The surface this binder covers on its target, an MmyB-like transcription regulator ligand-binding domain protein from Actinomycetes, is made of short helices, a strand, neighbouring loops and the end of the chain. Much of it is nonpolar, with charged side chains among the leucines and prolines. The binder is a nanobody of 125 residues, numbered sequentially rather than by an antibody scheme. All structures and effects described here come from computation, and none from experiment.

Target sequence: MAPVRAALEEILLGHEPNPALIVDRQWELIRGNGAALTLLTEGVAPELLEPPVNAMRLSLHPDGLAPRILNFGEWSEHLLARLRREALLSQDPALAELEREVLCYPGVTRGNETPDPAEMLFVPLRLRAAGDELSLFSTLATFGTALDVTLEELAIETFFPADENTRVALREHARKRLPAR

Starting nanobody: QVQLQESGGGLVQPGGSLRLSCAASGLTVLIPIMGWFRQAPGKEREFVAMINLLDGGTDYADSVKGRFTISRDNGKNTVYLQMDSLKPEDTAVYYCAARRPGSTATFRPEEAVSWGQGTQVTVSS

Folding the sequences together gives this model.
Amino acid sequence: MAPVRAALEEILLGHEPNPALIVDRQWELIRGNGAALTLLTEGVAPELLEPPVNAMRLSLHPDGLAPRILNFGEWSEHLLARLRREALLSQDPALAELEREVLCYPGVTRGNETPDPAEMLFVPLRLRAAGDELSLFSTLATFGTALDVTLEELAIETFFPADENTRVALREHARKRLPAR
Amino acid sequence: QVQLQESGGGLVQPGGSLRLSCAASGLTVLIPIMGWFRQAPGKEREFVAMINLLDGGTDYADSVKGRFTISRDNGKNTVYLQMDSLKPEDTAVYYCAARRPGSTATFRPEEAVSWGQGTQVTVSS
Repeated sequence: MAPVRAALEEILLGHEPNPALIVDRQWELIRGNGAALTLLTEGVAPELLEPPVNAMRLSLHPDGLAPRILNFGEWSEHLLARLRREALLSQDPALAELEREVLCYPGVTRGNETPDPAEMLFVPLRLRAAGDELSLFSTLATFGTALDVTLEELAIETFFPADENTRVALREHARKRLPAR
Repeated sequence: QVQLQESGGGLVQPGGSLRLSCAASGLTVLIPIMGWFRQAPGKEREFVAMINLLDGGTDYADSVKGRFTISRDNGKNTVYLQMDSLKPEDTAVYYCAARRPGSTATFRPEEAVSWGQGTQVTVSS
């Protein structure tokens, strides 16, 4: 796991100014780059930031990111479809429990299931951040070995600007986080 | 739940050096900023230095640039402040602080989520 974690950390830092996260099988937030962690904490209730910090809960909870997600219905259906699929495939009761929890949040509903992976890649996240409206798309990569059941499976979610205004905004947000020269 | 413990303070002559340590427990992925502040008698607590644990980036107050260096222990939740070329005006209680991510590089005292108890540094002949 040390070489895998070192590689993931290099990817996180190299993805700046674009957001990137590392989560485990239960969606616990393990790491994130500065862009991602700033977005995840803006306006979020402090209790949601106490460990274990769950990225699915943060995204969908009404006291988390939900009020800042401009296309919440579409985005929450996208995330729920991923969570449901993972719960069914793993038979992990923690994931089934998380699915039941987030379905109780306002505005979260089971949508039409979409079997086309390409269609899932084109669901943007439209997010209000630091006075800007961002449009982001994401990719997911998993790391781990299938041969050792004691190893944790980690996933990295990387976000990319879907338009030029978002690209410029993300670069400016990152510049403001750095000390003046 | 973040707990910070400073150590390394003491009495030193002008021009001397000290190294402060801050051991942290309970740091989370969402508290990636640590820093040092100081408070002289009768004055407001003022920013000294900060480090971003995600990328190693640092910032310093103008009054200590070139004399103080903030650093971290590889793989441990310990932050250091190396203080060289100490002056009588550096005499203060030094506090370690931790902060959540922010949209700017500055670390204001009201942004700290946790403070240490402080360690005294006295620069006197």

Each variant makes a substitution in the running best, initially the starting nanobody, and is compared with it.

Should you expect T28A to boost binding, given that the binder's Thr28, in CDR1, rests against Pro51 in a target loop? No, expect a steep decline in predicted binding. The variant has no reliable modelled pose, so its contacts cannot be read. Alanine lacks threonine's hydroxyl and branching methyl, and losing them may loosen the fit at Pro51 or unsettle CDR1.

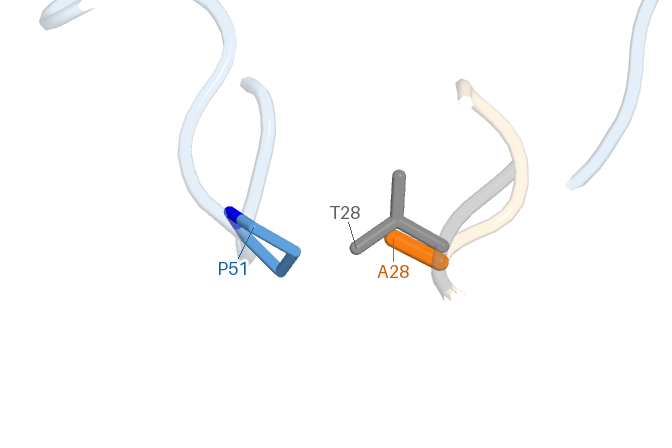
T28A near the target's Pro51, with the old side chain in gray, the new one in orange and target residues in blue. The close-ups each come from a single predicted structure, whose polar contacts are dashed; the text follows the consensus of the predictions, so the two can differ.

The binder's Val29, also in CDR1, lies against the target's Leu29, Ile30, Arg31 and Leu37. Is predicted binding preserved in the V29L variant? No, it is greatly reduced. The new leucine keeps the other partners but loses Arg31, and the binder's neighbouring Leu30 comes away from the target's Leu29. The longer side chain probably fits this spot poorly and displaces the loop.

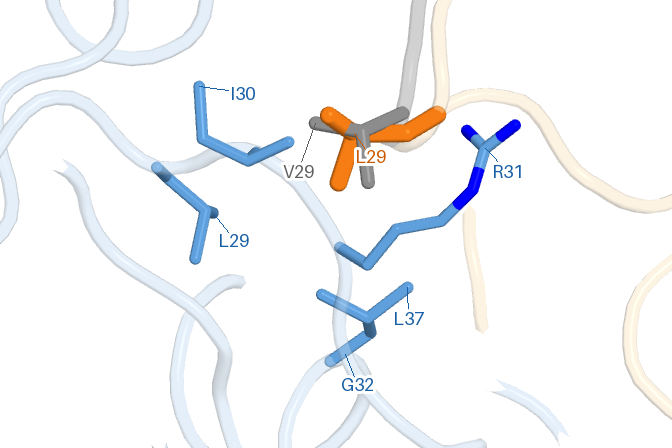
V29L beside the target's Leu29, Ile30, Arg31, Gly32 and Leu37.

If T28V were made at the binder threonine that meets the target's Pro51, would you predict a stronger or weaker binder? Much weaker, and no dependable pose emerges. Valine has nearly threonine's shape, with a methyl in place of the hydroxyl. Since alanine also fares badly, the hydroxyl seems to matter, perhaps for the loop's own conformation, although no hydrogen bond from it to the target is seen.

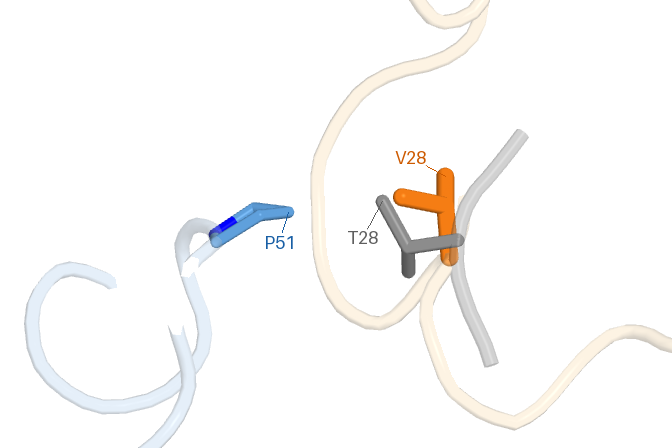
T28V next to the target's Pro51.

How would V29T change modelled engagement, replacing the binder valine that touches the target's Leu29, Ile30, Arg31 and Leu37? It leaves engagement about the same, and the running best stays. Threonine holds on to the target's Leu29, Ile30 and Arg31 but not Leu37, while the binder's Leu30 loses the target's Thr41. Set beside the leucine result, this suggests that a compact, beta-branched shape counts for more here than being wholly nonpolar.

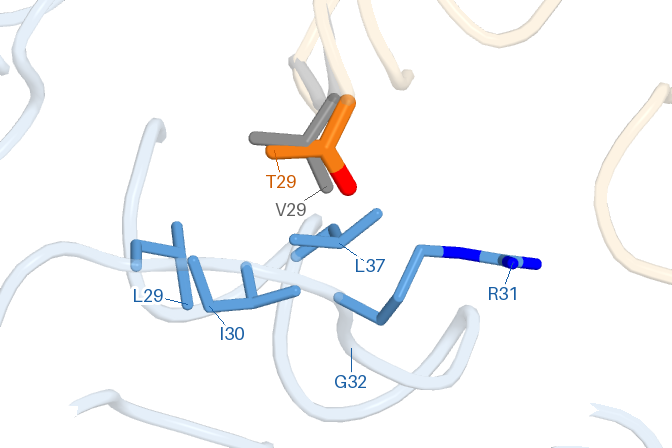
V29T among the target's Leu29, Ile30, Arg31, Gly32 and Leu37.

In CDR3, the binder's Gly102 only grazes the target's Thr38 and Arg177. Is G102V likely to boost binding? No, the prediction is a sharp decline. Valine makes the same faint contacts, so these do not explain the loss. Glycine can adopt backbone angles that valine cannot, and the loop may need that freedom.

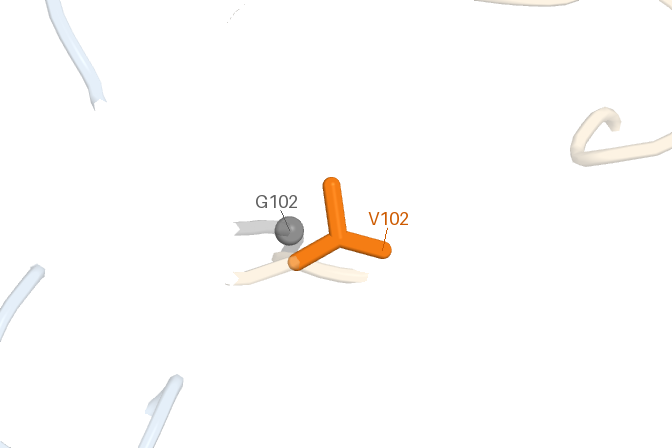
G102V, with no target residue close enough to be drawn.

Is computed binding preserved with R100E, which reverses the charge of a CDR3 arginine that leans on the target's Leu49? No, it falls heavily, and the variant cannot be placed on the target with confidence. Glutamate offers a shorter stalk for packing against leucine. It would also bring a negative charge near the target's Glu50, making repulsion a plausible cause.

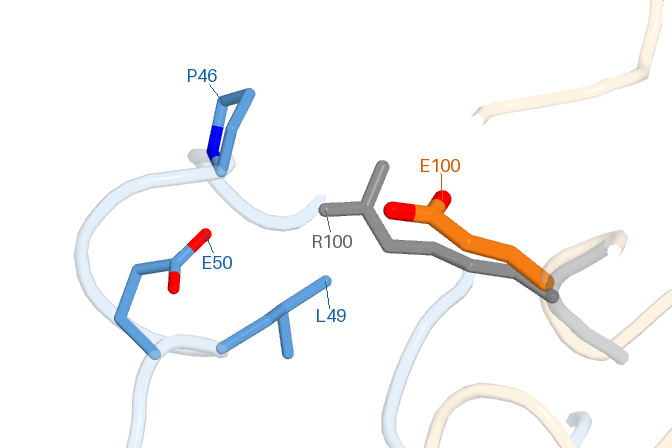
R100E laid onto the earlier design's pose, near the target's Pro46, Leu49 and Glu50.

The binder's Val113, late in CDR3, has no consistent contact with the target. With V113T, would you expect a stronger or weaker binder? Far weaker in the model, which settles on no trustworthy pose. No lost target contact accounts for this. The valine may help support the CDR3 fold through nonpolar packing that a hydroxyl disturbs.

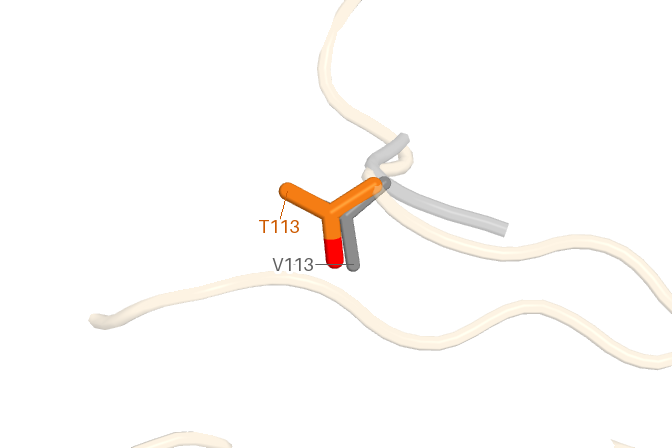
V113T, with no target residue within drawing range.

How would T104P alter predicted engagement, where the binder's CDR3 threonine just brushes the target's Lys176 and Arg177? It weakens engagement severely, leaving the pose uncertain. Proline restricts the backbone and removes its amide hydrogen. That could distort the stretch leading into the binder's Ala105, which forms a backbone-to-backbone hydrogen bond with the target's Lys176.

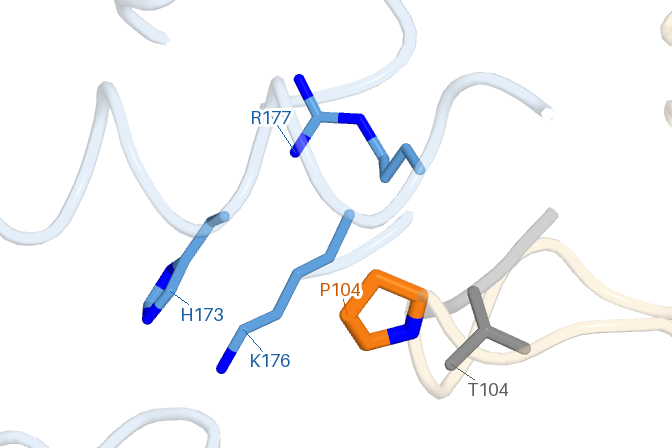
T104P alongside the target's His173, Lys176 and Arg177.

Should you expect a boost from T104E, at the same binder threonine on the fringe of the target's Lys176 and Arg177? No, expect essentially no change in predicted binding, so threonine stays. Although its charge complements both target residues, glutamate remains in only slight contact and forms no salt bridge. The position appears more sensitive to backbone constraint than to this change of side chain.

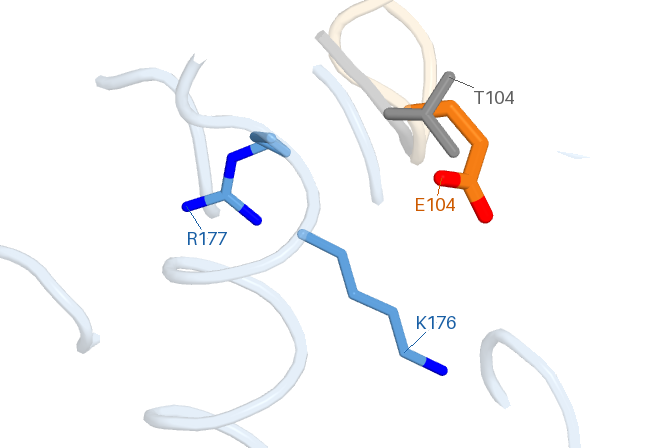
T104E near the target's Lys176 and Arg177.

The binder's Ser103, in CDR3, lightly touches His173, Lys176 and Arg177 on a target helix. Is modelled binding preserved in the S103A variant? It is preserved and improved, and this variant becomes the running best. Alanine has the same marginal contacts, so they do not reveal why. It may favor the bound shape of the loop, or avoid the cost of partly shielding an unpaired hydroxyl from water.

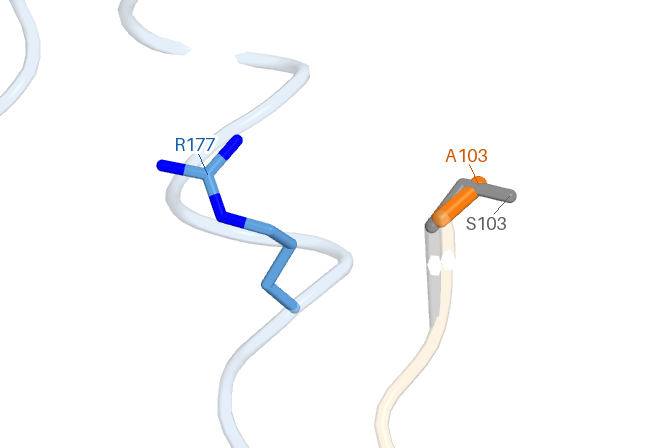
S103A beside the target's Arg177.

The binder's Leu30, in CDR1, nestles against the target's Leu29, Thr41, Leu49 and Val53. If L30I were added to the running best, would you predict a stronger or weaker binder? Neither; it is comparable to before and is not carried forward. Isoleucine retains Thr41 and Leu49 but gives up the target's Leu29 and Val53, and the binder's Pro101 loses Thr41. A nonpolar side chain of the same size seems adequate despite the altered packing.

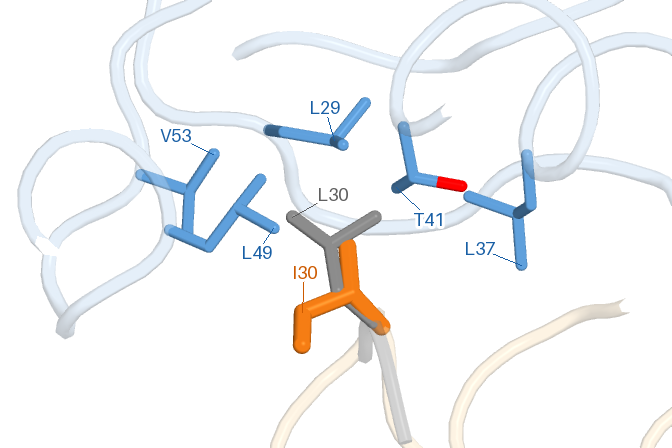
L30I among the target's Leu29, Leu37, Thr41, Leu49 and Val53.

How would L30M change computed engagement, again replacing the binder leucine set against the target's Leu29, Thr41, Leu49 and Val53? It strengthens engagement, and the running best now carries S103A+L30M. Methionine keeps Leu49 and Val53 and trades the target's Leu29 and Thr41 for Leu37 and Leu40, while the binder's Arg100 picks up Thr41. Its flexible, unbranched chain probably reaches further into this hydrophobic patch.

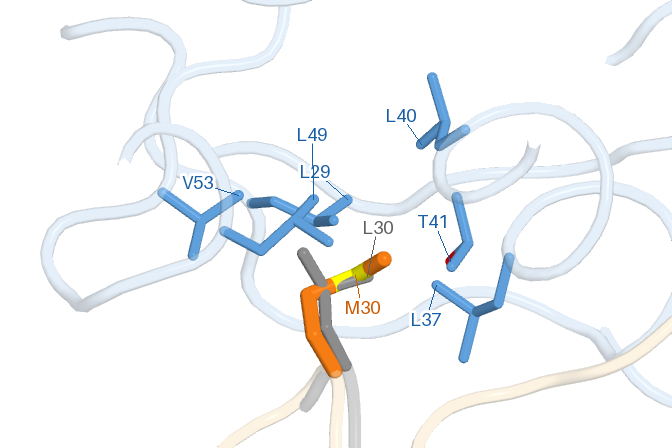
L30M surrounded by the target's Leu29, Leu37, Leu40, Thr41, Leu49 and Val53.

In CDR2, the binder's Asp55 makes only glancing contact with the target's Leu13. Would you expect D55E to boost binding? No, a decline is predicted. Glutamate gains a hydrogen bond to the backbone of the target's Gly34, but its longer reach also puts it close to the target's Glu16. Repulsion between the like charges probably outweighs the new bond.

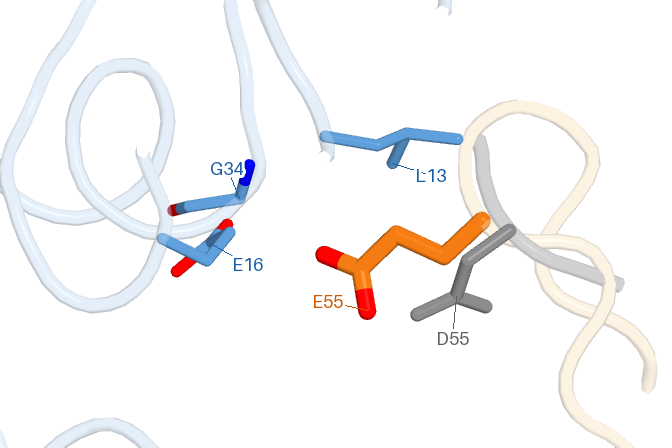
D55E with the target's Leu13, Glu16 and Gly34.

Is predicted binding preserved with L54S, given that the binder's Leu54, in CDR2, presses on the target's Leu37? No, it is reduced. Serine merely skims the target's Gly32, Asn33, Gly34 and Leu37. Other binder residues shift too: Met30 swaps Leu37 for Thr41, Pro32 meets Leu37, Arg100 loses Thr41, and Asp55 approaches the like charge of the target's Glu16. A small polar side chain apparently cannot replace the leucine's hydrophobic cover.

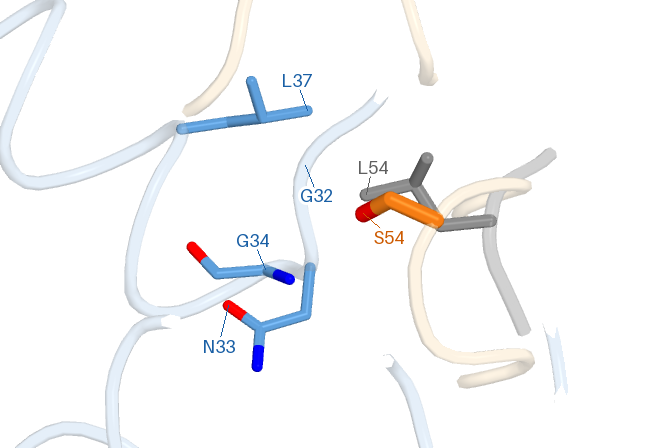
L54S near the target's Gly32, Asn33, Gly34 and Leu37.

The binder's Met30 sits against the target's Leu37, Leu40, Leu49 and Val53. If M30Y were made, would the model give a stronger or weaker binder? A much weaker one, without a credible pose. Leucine, isoleucine and methionine are all accommodated here, so tyrosine's rigid ring is probably too bulky, and its hydroxyl may suit the nonpolar surroundings poorly.

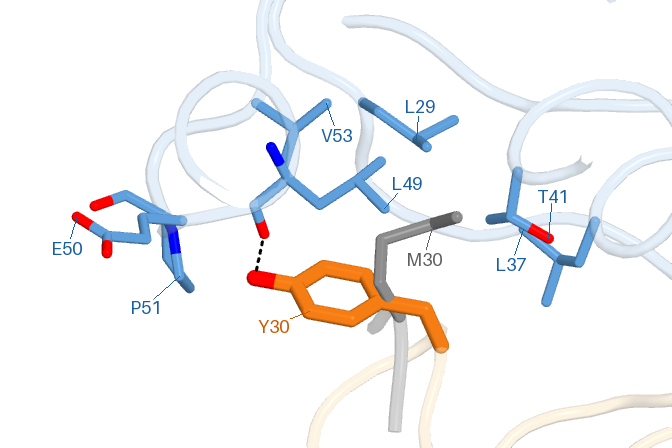
M30Y with the target's Leu29, Leu37, Thr41, Leu49, Glu50, Pro51 and Val53.

How would A103G affect predicted engagement, where the binder's alanine lies at the edge of the target's Thr38, His173, Lys176 and Arg177? It weakens engagement drastically, and no pose is well supported. Glycine here follows Gly102 in the binder and may leave CDR3 too flexible. With alanine ahead of both serine and glycine, a plain methyl seems to steady the loop best, though the contacts cannot confirm this.

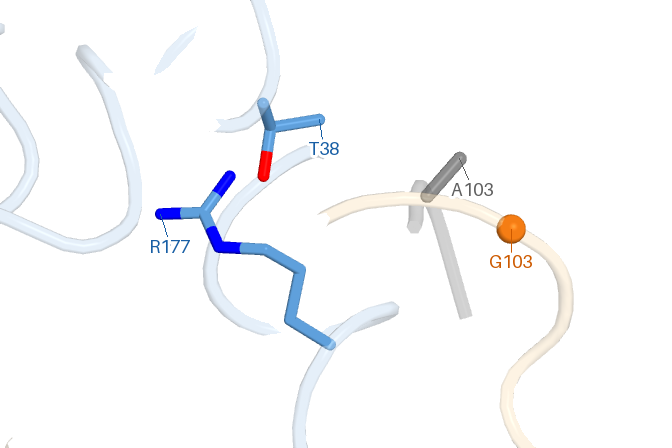
A103G laid onto the earlier design's pose, near the target's Thr38 and Arg177.

Should you expect M30W to boost binding, replacing the binder methionine tucked against the target's Leu37, Leu40, Leu49 and Val53? No, expect a large computed decline, with no convincing placement on the target. Tryptophan is hydrophobic but even bigger than tyrosine. Together, the aromatic variants suggest that this patch has room for an aliphatic chain but not for a large ring.

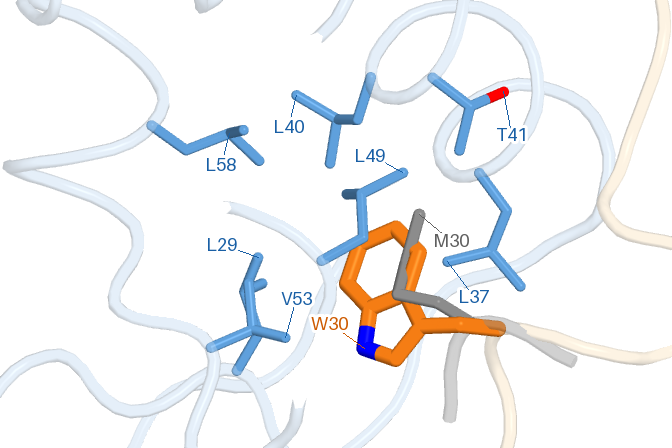
M30W amid the target's Leu29, Leu37, Leu40, Thr41, Leu49, Val53 and Leu58.

The best design overall carries S103A+L30M. It is predicted to bind better than the starting nanobody, and its modelled interface is moderately confident.

Final nanobody: QVQLQESGGGLVQPGGSLRLSCAASGLTVMIPIMGWFRQAPGKEREFVAMINLLDGGTDYADSVKGRFTISRDNGKNTVYLQMDSLKPEDTAVYYCAARRPGATATFRPEEAVSWGQGTQVTVSS

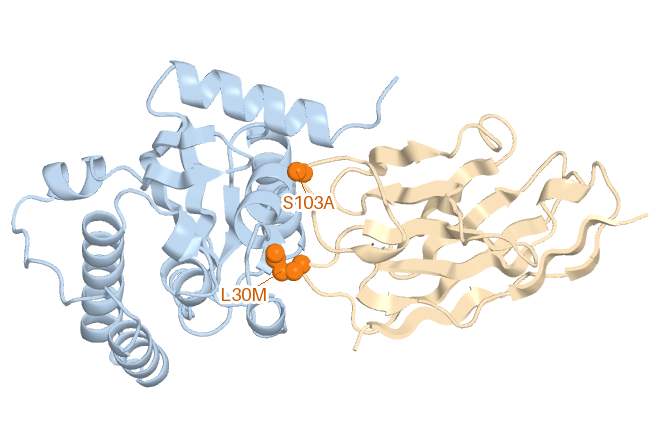
The whole final complex, with the target in pale blue, the binder in pale orange and the side chains that differ from the start as orange spheres.

For this target, the predictions favor a binder that covers the hydrophobic patch with closely fitting aliphatic side chains. In CDR1, methionine at position 30 does best against the target's Leu37, Leu40, Leu49 and Val53. Position 29 suits a small beta-branched residue, valine or threonine, along the target's Leu29, Ile30 and Arg31, and position 28 favors threonine against Pro51. In CDR2, Leu54 covers the target's Leu37 and Asp59 rests on its Pro179.

In CDR3, the predictions favor arginine at position 100, which in the final model lies against the target's Thr41 and Leu49 and forms a salt bridge with Glu50. The binder's Pro101 meets the target's Leu37 and Thr41, while its Ala105 hydrogen-bonds through the backbone to Lys176 and contacts Leu178 and Pro179. Gly102, Ala103 and Val113 of the binder are favored despite little or no target contact, probably because they shape the loop.

The predictions argue against large aromatic rings at binder position 30, leucine at 29, loss of the hydroxyl at 28 and a small polar residue at 54. They also disfavor glutamate at 55 or 100, near the target's own glutamates, and substitutions likely to disturb CDR3: valine at 102, glycine at 103, proline at 104 and threonine at 113.